# An antibody Fv against a Flavobacterium penicillinase repressor

The target was a penicillinase repressor from Flavobacterium, possibly a single domain of it. Its site combined a helical surface of charged and nonpolar side chains with loops offering a phenylalanine ring, backbone hydrogen bonds and further charges. All structures and outcomes described here were computed, and none was measured.

Target sequence: MKPIKTKVTPDQIMALEKLMEQLVDFKPTAISNKVVKSVLEDVADKIHVRYRKIIKSADLFNAKKTIGLELKYHEAASMHTFIQMSLPNIPKEEKAYNDLFKLSNDLHQKLI

Starting Fv: VH: EVQLVESGGGLIQPGGSLRLSCAASGLKYSFDWMSWVRQAPGKGLEWVSVINVAGNTAYADSVKGRFTISRDNSKNTLYLQMNSLRAEDTAVYYCARGNTSLTSWGQGTLVTVSS VL: DIQMTQSPSSLSASVGDRVTITCQASQDIDNYLNWYQQKPGKAPKLLIYDASNLHTGVPSRFSGSGSGTDFTFTISSLQPEDIATYYCQQSVIAPYTFGQGTRLEIK

Structure prediction before any mutation:
């Protein structure tokens, strides 16, 4: 199965890092959402590693210097699901909303 | 809510040194970028410097080599070490929080460089 | 470095007027542009990020548009509390330069 590849800006990876920190407060009851949480706990480690690389990079201060993010199909699907569940809790006027909304749309296009 | 309080401003002679502090509280994510922005009396805003949690920094050309931004994560405090001060450095210095959009600002601290 | 040029440098308008301020970048900054409001004696306050997105709590009479090098900030119906200086700032690459500012006064 081919991995899902996307490019993220420094702001998008920061928004993702902040979102992954909120997994501890996600308390799903449906089995499908429990799978989403379980998958994303492993993905959060990948995001943290990518975030730490980005904040050490000389290109951190250039928004046009995107970084590749490679996810297995189920990882991308779980990420898309969790972003969609989280967006209603983020004010539309916040920068993180727009960063995550754009990423969610890109993931969706690559999953279908 | 993030609160930022600057301190350390004052009157200094040209060639002198000064260290500004910015105490931060209410930070939910300790890896946010922190910046210094200054404003000379009656003038516009001038971006000065930025630091992230990993210690990567960038500076305006006008201060490069003379100013050093740093932070102490254990104290949630941002610093600006200013050396070889010039009259042109006279300004209110603001600390601000956020990556590329500055969502929280302190009240500012005045630095006056004058004989 | 990217230079940001605002127009006009000052303007005067009546309550209820539509106010427009422009900002021009010296090179393509995509949509990486912020607008700030600064009232006398106060710290700046973020109004708009990424050219067109309103920051939390900003009234809907404020709006922004543009991409590339030409950007517009609009107040649809000027209110007395909008007396301030407005700044654009590019956020694409450090140094994250500001425009010179636009001083807005009420007639």
């Amino acid at each position: 199965m081919k991995p899902i590849k996307t490019k993220v800006t420094p702001d998008q990876i920061m928004a993702l890092e902040k979102l992954m920190e909120q997994l501890v407060d996600f308390k799903p009851t449906a089995i499908s959402n429990k799978v989403v949480k379980s998958v994303l706990e492993d993905v959060a480690d990948k995001i943290h590693v990518r975030y730490r690389k980005i904040i050490k990079s000389a290109d951190l201060f250039n928004a046009k210097k995107t970084i590749g993010l490679e996810l297995k199909y189920h990882e991308a699907a779980s990420m898309h699901t969790f972003i969609q569940m989280s967006l209603p809790n983020i004010p539309k006027e916040e920068k993180a909303y727009n960063d995550l909304f754009k990423l969610s749309n890109d993931l969706h296009q690559k999953l279908i | 809510e993030v609160q930022l309080v600057e301190s350390g401003g004052g009157l200094i002679q040209p060639g002198g040194s000064l260290r500004l502090s910015c105490a931060a509280s209410g930070l939910k994510y300790s890896f946010d970028w922190m910046s210094w922005v200054r404003q000379a009396p009656g003038k516009g805003l001038e971006w000065v410097s930025v630091i992230n949690v990993a210690g990567n920094t960038a500076y305006a050309d006008s201060v490069k080599g003379r100013f050093t931004i740093s932070r102490d994560n254990s104290k949630n405090t941002l610093y600006l070490q200013m050396n070889s001060l010039r009259a042109e450095d006279t300004a209110v210095y603001y600390c601000a929080r956020g990556n590329t959009s500055l969502t929280s600002w302190g009240q500012g601290t005045l630095v006056t460089v004058s004989s | 470095d990217i230079q940001m040029t605002q127009s006009p440098s000052s303007l005067s308008a009546s309550v209820g007027d539509r106010v427009t301020i422009t900002c021009q970048a010296s090179q393509d900054i995509d949509n990486y542009l912020n607008w700030y409001q600064q009232k006398p004696g106060k710290a700046p306050k973020l109004l708009i990020y990424d050219a067109s997105n309103l920051h939390t709590g900003v009234p809907s009479r404020f709006s922004g548009s543009g991409s590339g090098t030409d950007f517009t900030f609009t107040i649809s119906s000027l209110q007395p509390e909008d007396i301030a200086t407005y700044y654009c700032q590019q956020s694409v690459i450090a140094p994250y330069t500001f425009g010179q500012g636009t001083r807005l006064e009420i007639k």

Numbering runs sequentially along each chain, without an antibody scheme. Binder residues are marked VH or VL, and unmarked residues belong to the target.

## VL Tyr32 to Met

VL Tyr32, in CDR-L1, rested against Ala63. Methionine there tended to worsen predicted binding, so the starting Fv remained the running best. The variant could not be placed reliably on the target, leaving the cause uncertain.

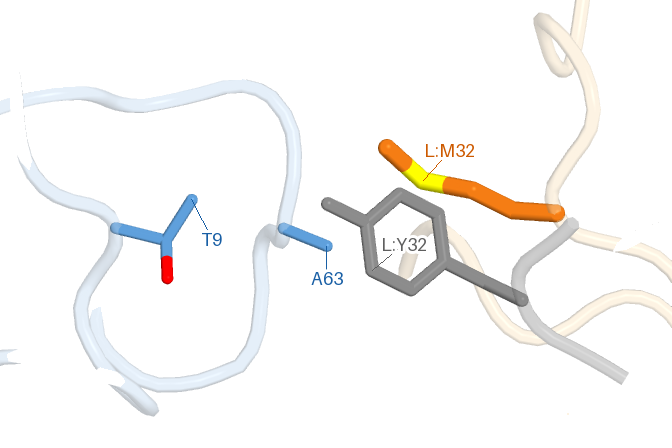
VL Tyr32 to Met near Thr9 and Ala63, with the old side chain gray, the new one orange and target residues blue. Only one of the repeated predictions is pictured each time, with dashes for its possible hydrogen bonds; only those that persist from model to model count as bonds in the text.

## VH Trp33 to Tyr

VH Trp33, in CDR-H1, lay against Met14, Leu60 and Phe61. Scoring placed the tyrosine design above the running best, and it was carried forward. The smaller ring kept the Phe61 contact and added a hydrogen bond to Asp11, suggesting that an aromatic tipped with a hydroxyl suited this border between nonpolar and acidic surface.

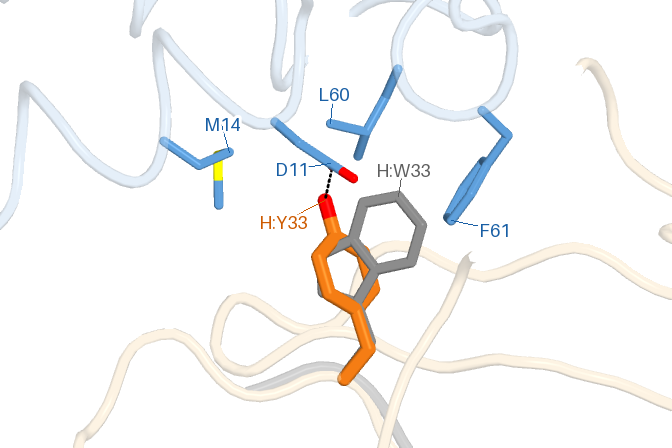
VH Trp33 to Tyr among Asp11, Met14, Leu60 and Phe61, with the old binder laid onto the new pose.

## VL Asp50 to Asn and VL Ile93 to Thr

VL Asp50, in CDR-L2, formed a salt bridge with Lys102, while VL Ile93, in CDR-L3, touched Asn62. Against the running best, the double substitution was predicted to be weaker. Threonine added a hydrogen bond to the Phe61 backbone, but asparagine only grazed Lys102. Losing the charge pair may have outweighed the gain, although the two effects were not separated.

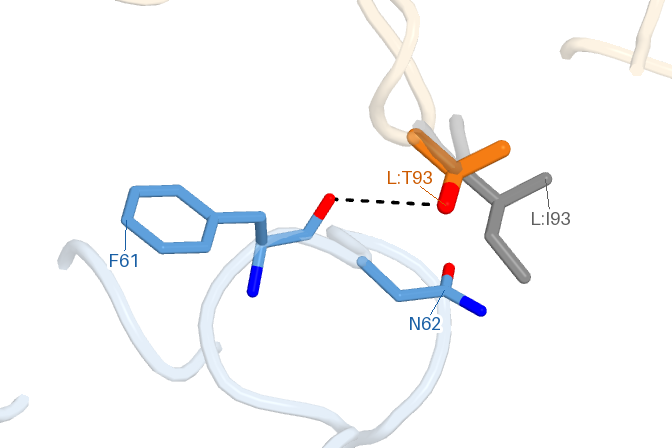
VL Ile93 to Thr beside Phe61 and Asn62.

## VH Ala54 to Phe

VH Ala54, in CDR-H2, scarcely reached Tyr51. Phenylalanine left the binder about equally potent in the prediction and was not retained. The ring met Met14, Glu17 and Tyr51, but VH Asn56 exchanged a hydrogen bond to the Ile55 backbone for one to Tyr51, so gains and losses may have cancelled.

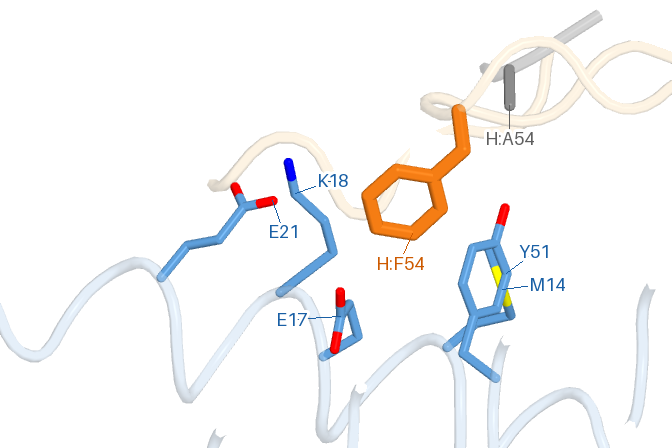
VH Ala54 to Phe with Met14, Glu17, Lys18, Glu21 and Tyr51.

## VH Asn99 to Ser

VH Asn99, in CDR-H3, made only glancing contact with Asp11 and Phe61. The serine variant was computed to be neither stronger nor weaker than the running best, which stood. Serine still brushed Phe61, and shortening such a lightly engaged side chain probably cost little.

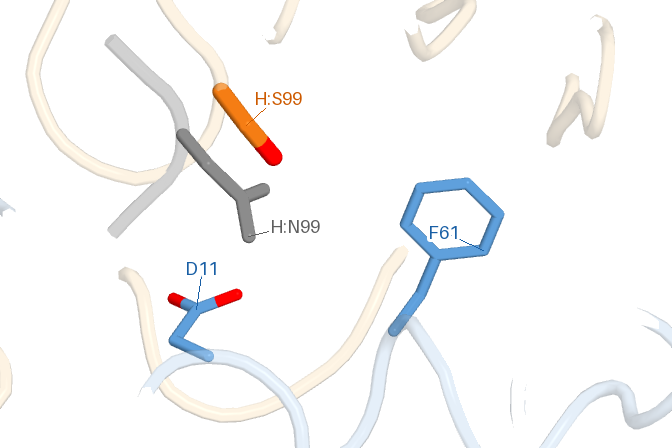
VH Asn99 to Ser near Asp11 and Phe61.

## VL Asp50 to Glu

This substitution lengthened the acidic side chain paired with Lys102. It tended to leave predicted binding alone and was set aside. Glutamate kept the salt bridge and added a hydrogen bond to Asn98, so charge may have mattered more here than reach.

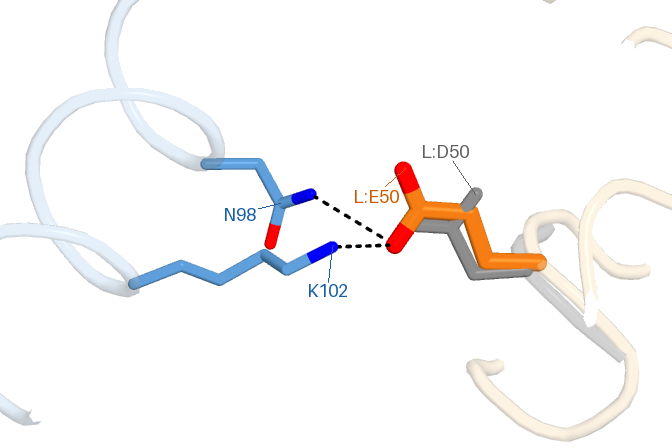
VL Asp50 to Glu with Asn98 and Lys102.

## VH Phe31 to Trp and VH Thr57 to Ser

In the running best, VH Phe31 of CDR-H1 had no consistent target contact, and VH Thr57 of CDR-H2 just reached Phe61. Scoring put the pair above that design, and both substitutions were kept. The new residues merely skimmed Lys18 and Phe61, respectively. Elsewhere, VH Tyr33 met Leu60, VH Ala54 met Ile55, and VH Asn52 hydrogen-bonded to the Ile55 backbone. The benefit thus seemed indirect and could not be assigned to either substitution.

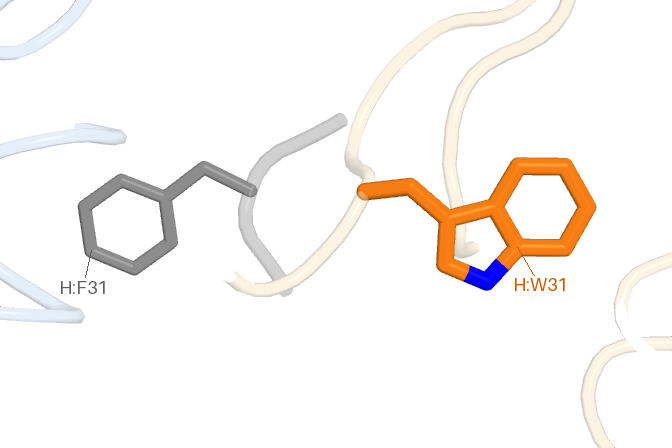
VH Phe31 to Trp, with the old binder laid onto the new pose and no target residue close enough to draw.

## VH Val50 to Ile

VH Val50, in CDR-H2, sat against Phe61. Compared with the running best, the isoleucine design was modelled as weaker. It still touched Phe61, but VH Asn52 and VH Asn56 lost hydrogen bonds to the target backbone, and VH Asp32 approached the like-charged Glu94. The extra bulk may have disturbed a close fit.

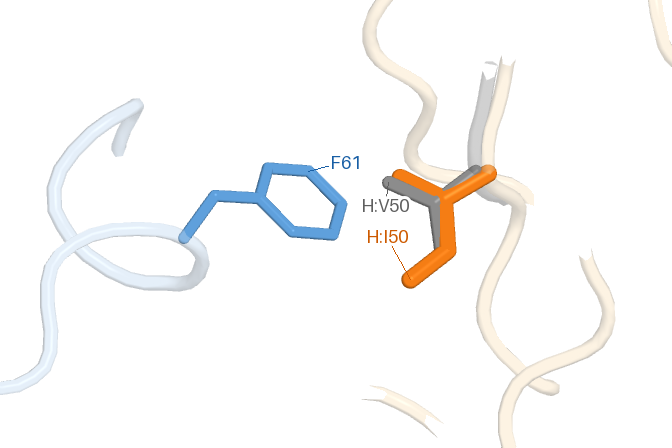
VH Val50 to Ile beside Phe61.

## VH Asp32 to Ser

VH Asp32, in CDR-H1, made a salt bridge with Lys18. Serine rendered the binder about equally potent by prediction, so aspartate stayed. The pose shifted: serine hydrogen-bonded to Glu94, VH Lys28 reached Asn89 and Pro91, and VH Trp31 met Ile90. These gains plausibly balanced the loss of the salt bridge and some packing.

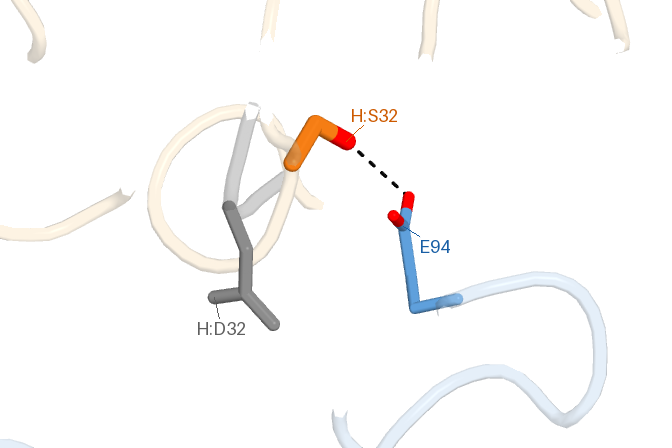
VH Asp32 to Ser near Glu94, with the old binder laid onto the new pose.

## VH Ala54 to Phe and VL Val92 to Leu

VH Ala54 now touched Ile55. VL Val92, in CDR-L3, lay against Lys64 and shared a backbone hydrogen bond with Ala63. Built from the running best, the double variant was the weaker predicted binder. Leucine preserved the valine contacts and phenylalanine spread across the helical surface, but VH Asn52 lost its hold on Ile55 and Leu60. That rearrangement may have contributed, though this design alone could not show which substitution was responsible.

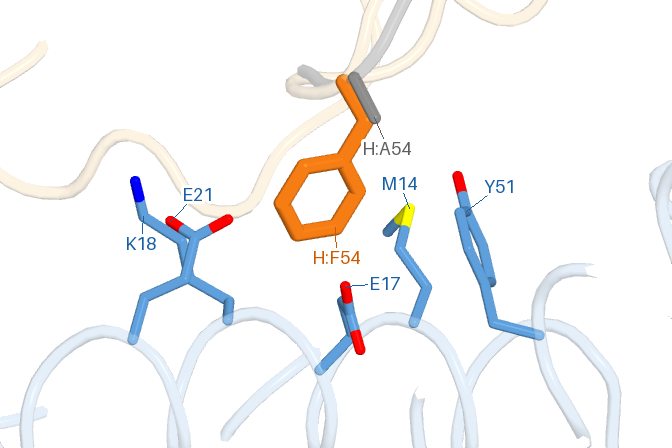
VH Ala54 to Phe among Met14, Glu17, Lys18, Glu21 and Tyr51, with the old binder laid onto the new pose.

## VH Tyr33 to Trp and VL Ile93 to Thr

VH Tyr33 hydrogen-bonded to Asp11 and touched Leu60 and Phe61, while VL Ile93 contacted Asn62. Together, the substitutions tended to worsen modelled binding. Threonine again bonded to the Phe61 backbone, and tryptophan regained Met14 but gave up Asp11. This agreed with the earlier preference for tyrosine, without excluding a cost from threonine.

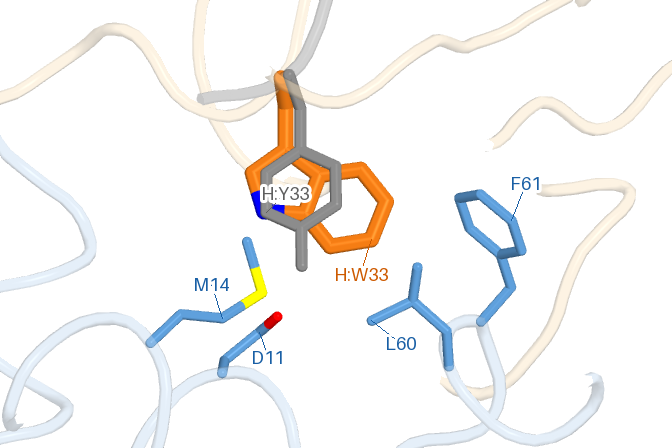
VH Tyr33 to Trp with Asp11, Met14, Leu60 and Phe61.

## VL Val92 to Leu

Here the valine adjoining Ala63 and Lys64 was replaced on its own. Scoring placed the design below the running best. Leucine made the same local contacts, but VH Asn56 lost those with Ser57 and Phe61. The larger side chain may have nudged the whole Fv, and it could also account for the earlier decline when paired with VH Phe54.

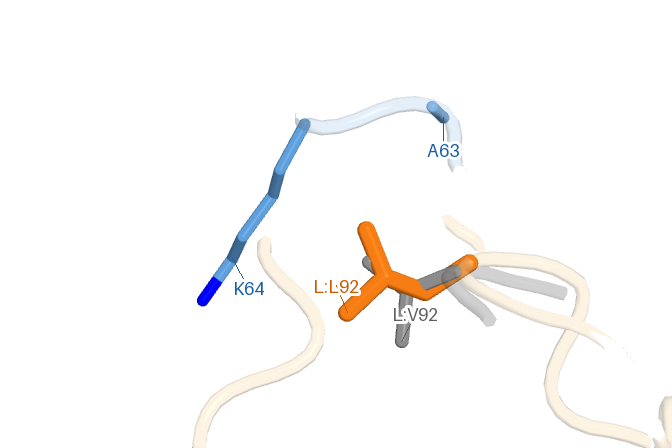
VL Val92 to Leu beside Ala63 and Lys64.

## VH Tyr33 to Ser

This substitution kept a hydroxyl but removed the ring of the residue spanning Asp11, Leu60 and Phe61. Against the running best, predicted binding was far weaker. No dependable pose emerged, but serine was presumably too short to reach Asp11 and too small to cover the nonpolar pair.

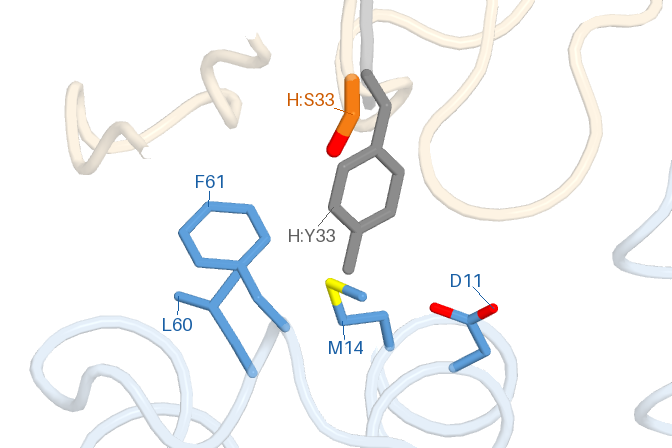
VH Tyr33 to Ser with Asp11, Met14, Leu60 and Phe61.

## VL Tyr32 to Leu

VL Tyr32 still rested on Ala63. Leucine was predicted to render the binder less potent. It hardly reached Ala63, and several VH contacts disappeared. Taken with the methionine result, this suggested that an aliphatic side chain could not stand in for the broad tyrosine ring.

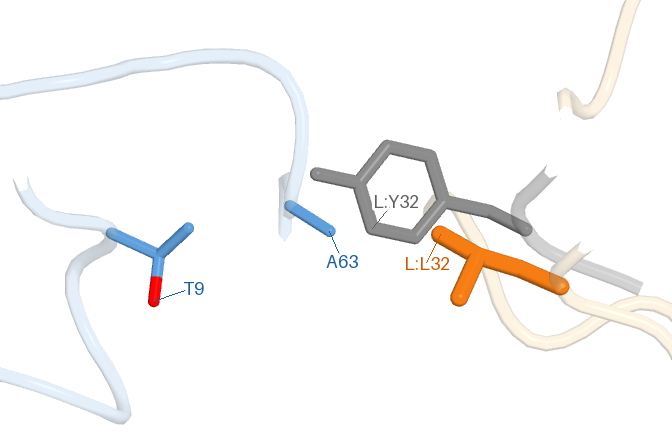
VL Tyr32 to Leu near Thr9 and Ala63.

## VH Ser30 to Asn and VH Ala54 to Phe

VH Ser30, in CDR-H1, grazed Lys18, and VH Ala54 touched Ile55. The double variant was computed to bind more strongly than the running best and replaced it. In a shifted pose, phenylalanine covered Met14, Glu17, Lys18, Glu21 and Tyr51, while VH Trp31 reached Leu19 and Gln22. Asparagine had no lasting target contact. Since phenylalanine alone had been neutral in an earlier background, the gain may have depended on its neighbors in CDR-H1.

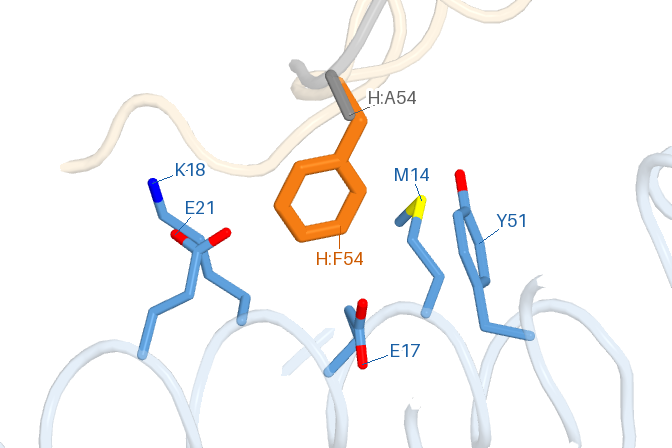
VH Ala54 to Phe against Met14, Glu17, Lys18, Glu21 and Tyr51, with the old binder laid onto the new pose.

## VH Ala58 to Pro and VL Asp30 to Leu

VH Ala58, in CDR-H2, bordered Phe61, and VL Asp30, in CDR-L1, formed a salt bridge with Lys64. Replacing both worsened predicted binding greatly, and the complex could not be modelled with confidence. Proline may have distorted the backbone beside Phe61, and leucine could not pair with a charge. Either or both could have caused the decline.

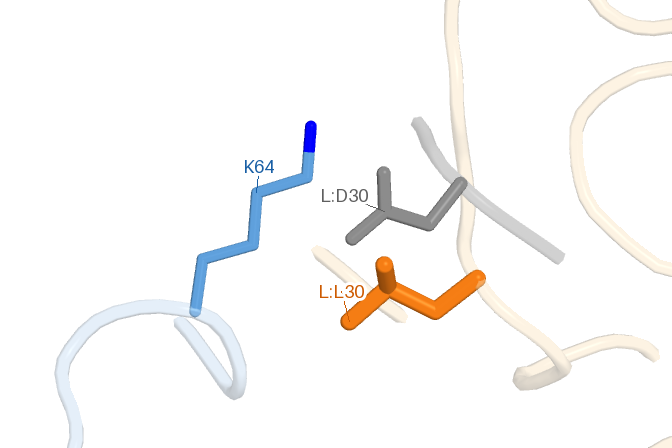
VL Asp30 to Leu beside Lys64.

## VH Asp32 to Ser, revisited

In the running best, VH Asp32 no longer paired with Lys18 and instead lay near the negative charge of Glu94. Scoring placed the serine design far above the running best, and it was adopted. Serine hydrogen-bonded to Glu94, which VH Trp31 now touched as well. Further hydrogen bonds joined VH Lys28 to the Asn89 backbone and the VH Asn30 backbone to Lys18. A substitution that had once sacrificed a salt bridge now apparently relieved a repulsion.

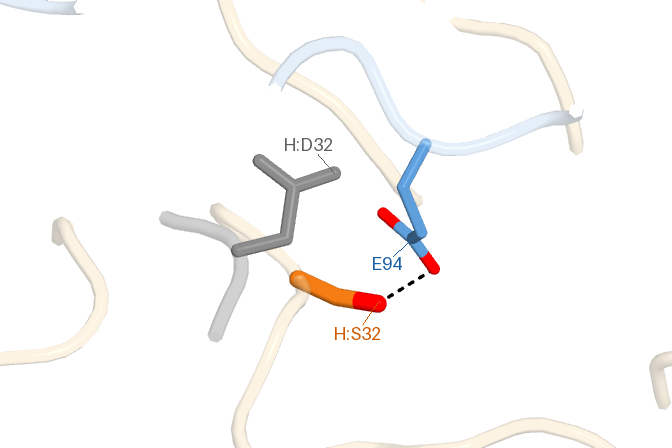
VH Asp32 to Ser beside Glu94.

## The resulting Fv and the target's preferences

This last design was the best overall, with a confidently modelled interface and far better predicted binding than the start. It carried VH Ser30 to Asn, VH Phe31 to Trp, VH Asp32 to Ser, VH Trp33 to Tyr, VH Ala54 to Phe and VH Thr57 to Ser. VL was unchanged.

Final Fv: VH: EVQLVESGGGLIQPGGSLRLSCAASGLKYNWSYMSWVRQAPGKGLEWVSVINVFGNSAYADSVKGRFTISRDNSKNTLYLQMNSLRAEDTAVYYCARGNTSLTSWGQGTLVTVSS VL: DIQMTQSPSSLSASVGDRVTITCQASQDIDNYLNWYQQKPGKAPKLLIYDASNLHTGVPSRFSGSGSGTDFTFTISSLQPEDIATYYCQQSVIAPYTFGQGTRLEIK

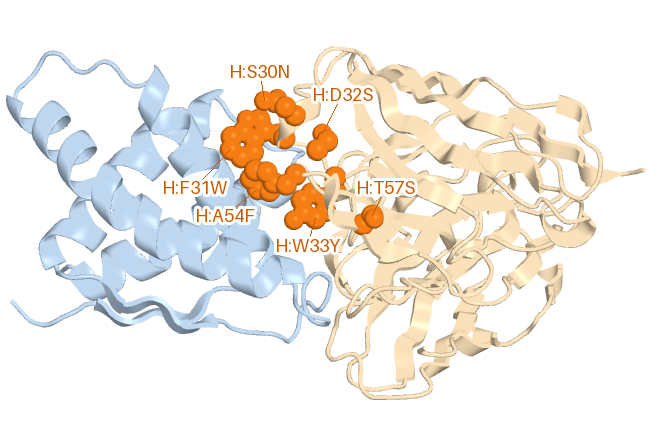
The final complex, with the target pale blue, the binder pale orange and side chains that differ from the start as orange spheres.

The predictions favored a close fit around Phe61, supplied by VH Tyr33, VH Val50, VH Asn52, VH Ala58 and VL Ala94. Tyrosine was the preferred residue of those tried at VH position 33, probably because it also bonded to Asp11. They also favored a combination of large aromatics at VH positions 31 and 54, the first against Lys18 and Ile90 and the second over Met14 and Tyr51. With those in place, VH position 32 was best filled by a small, neutral hydrogen-bonding partner for Glu94.

In VL, the predictions favored keeping the ring of VL Tyr32 on Ala63 and the compact VL Val92, whose loop hydrogen-bonded to the target backbone. Acids at VL positions 30 and 50, near target lysines, also appeared worth keeping, although they were removed only in double substitutions. The changes to avoid were loss of the ring at VH position 33 or VL position 32, added bulk at VH position 50 or VL position 92, and a negative charge facing Glu94. Proline at VH position 58 was suspect as well.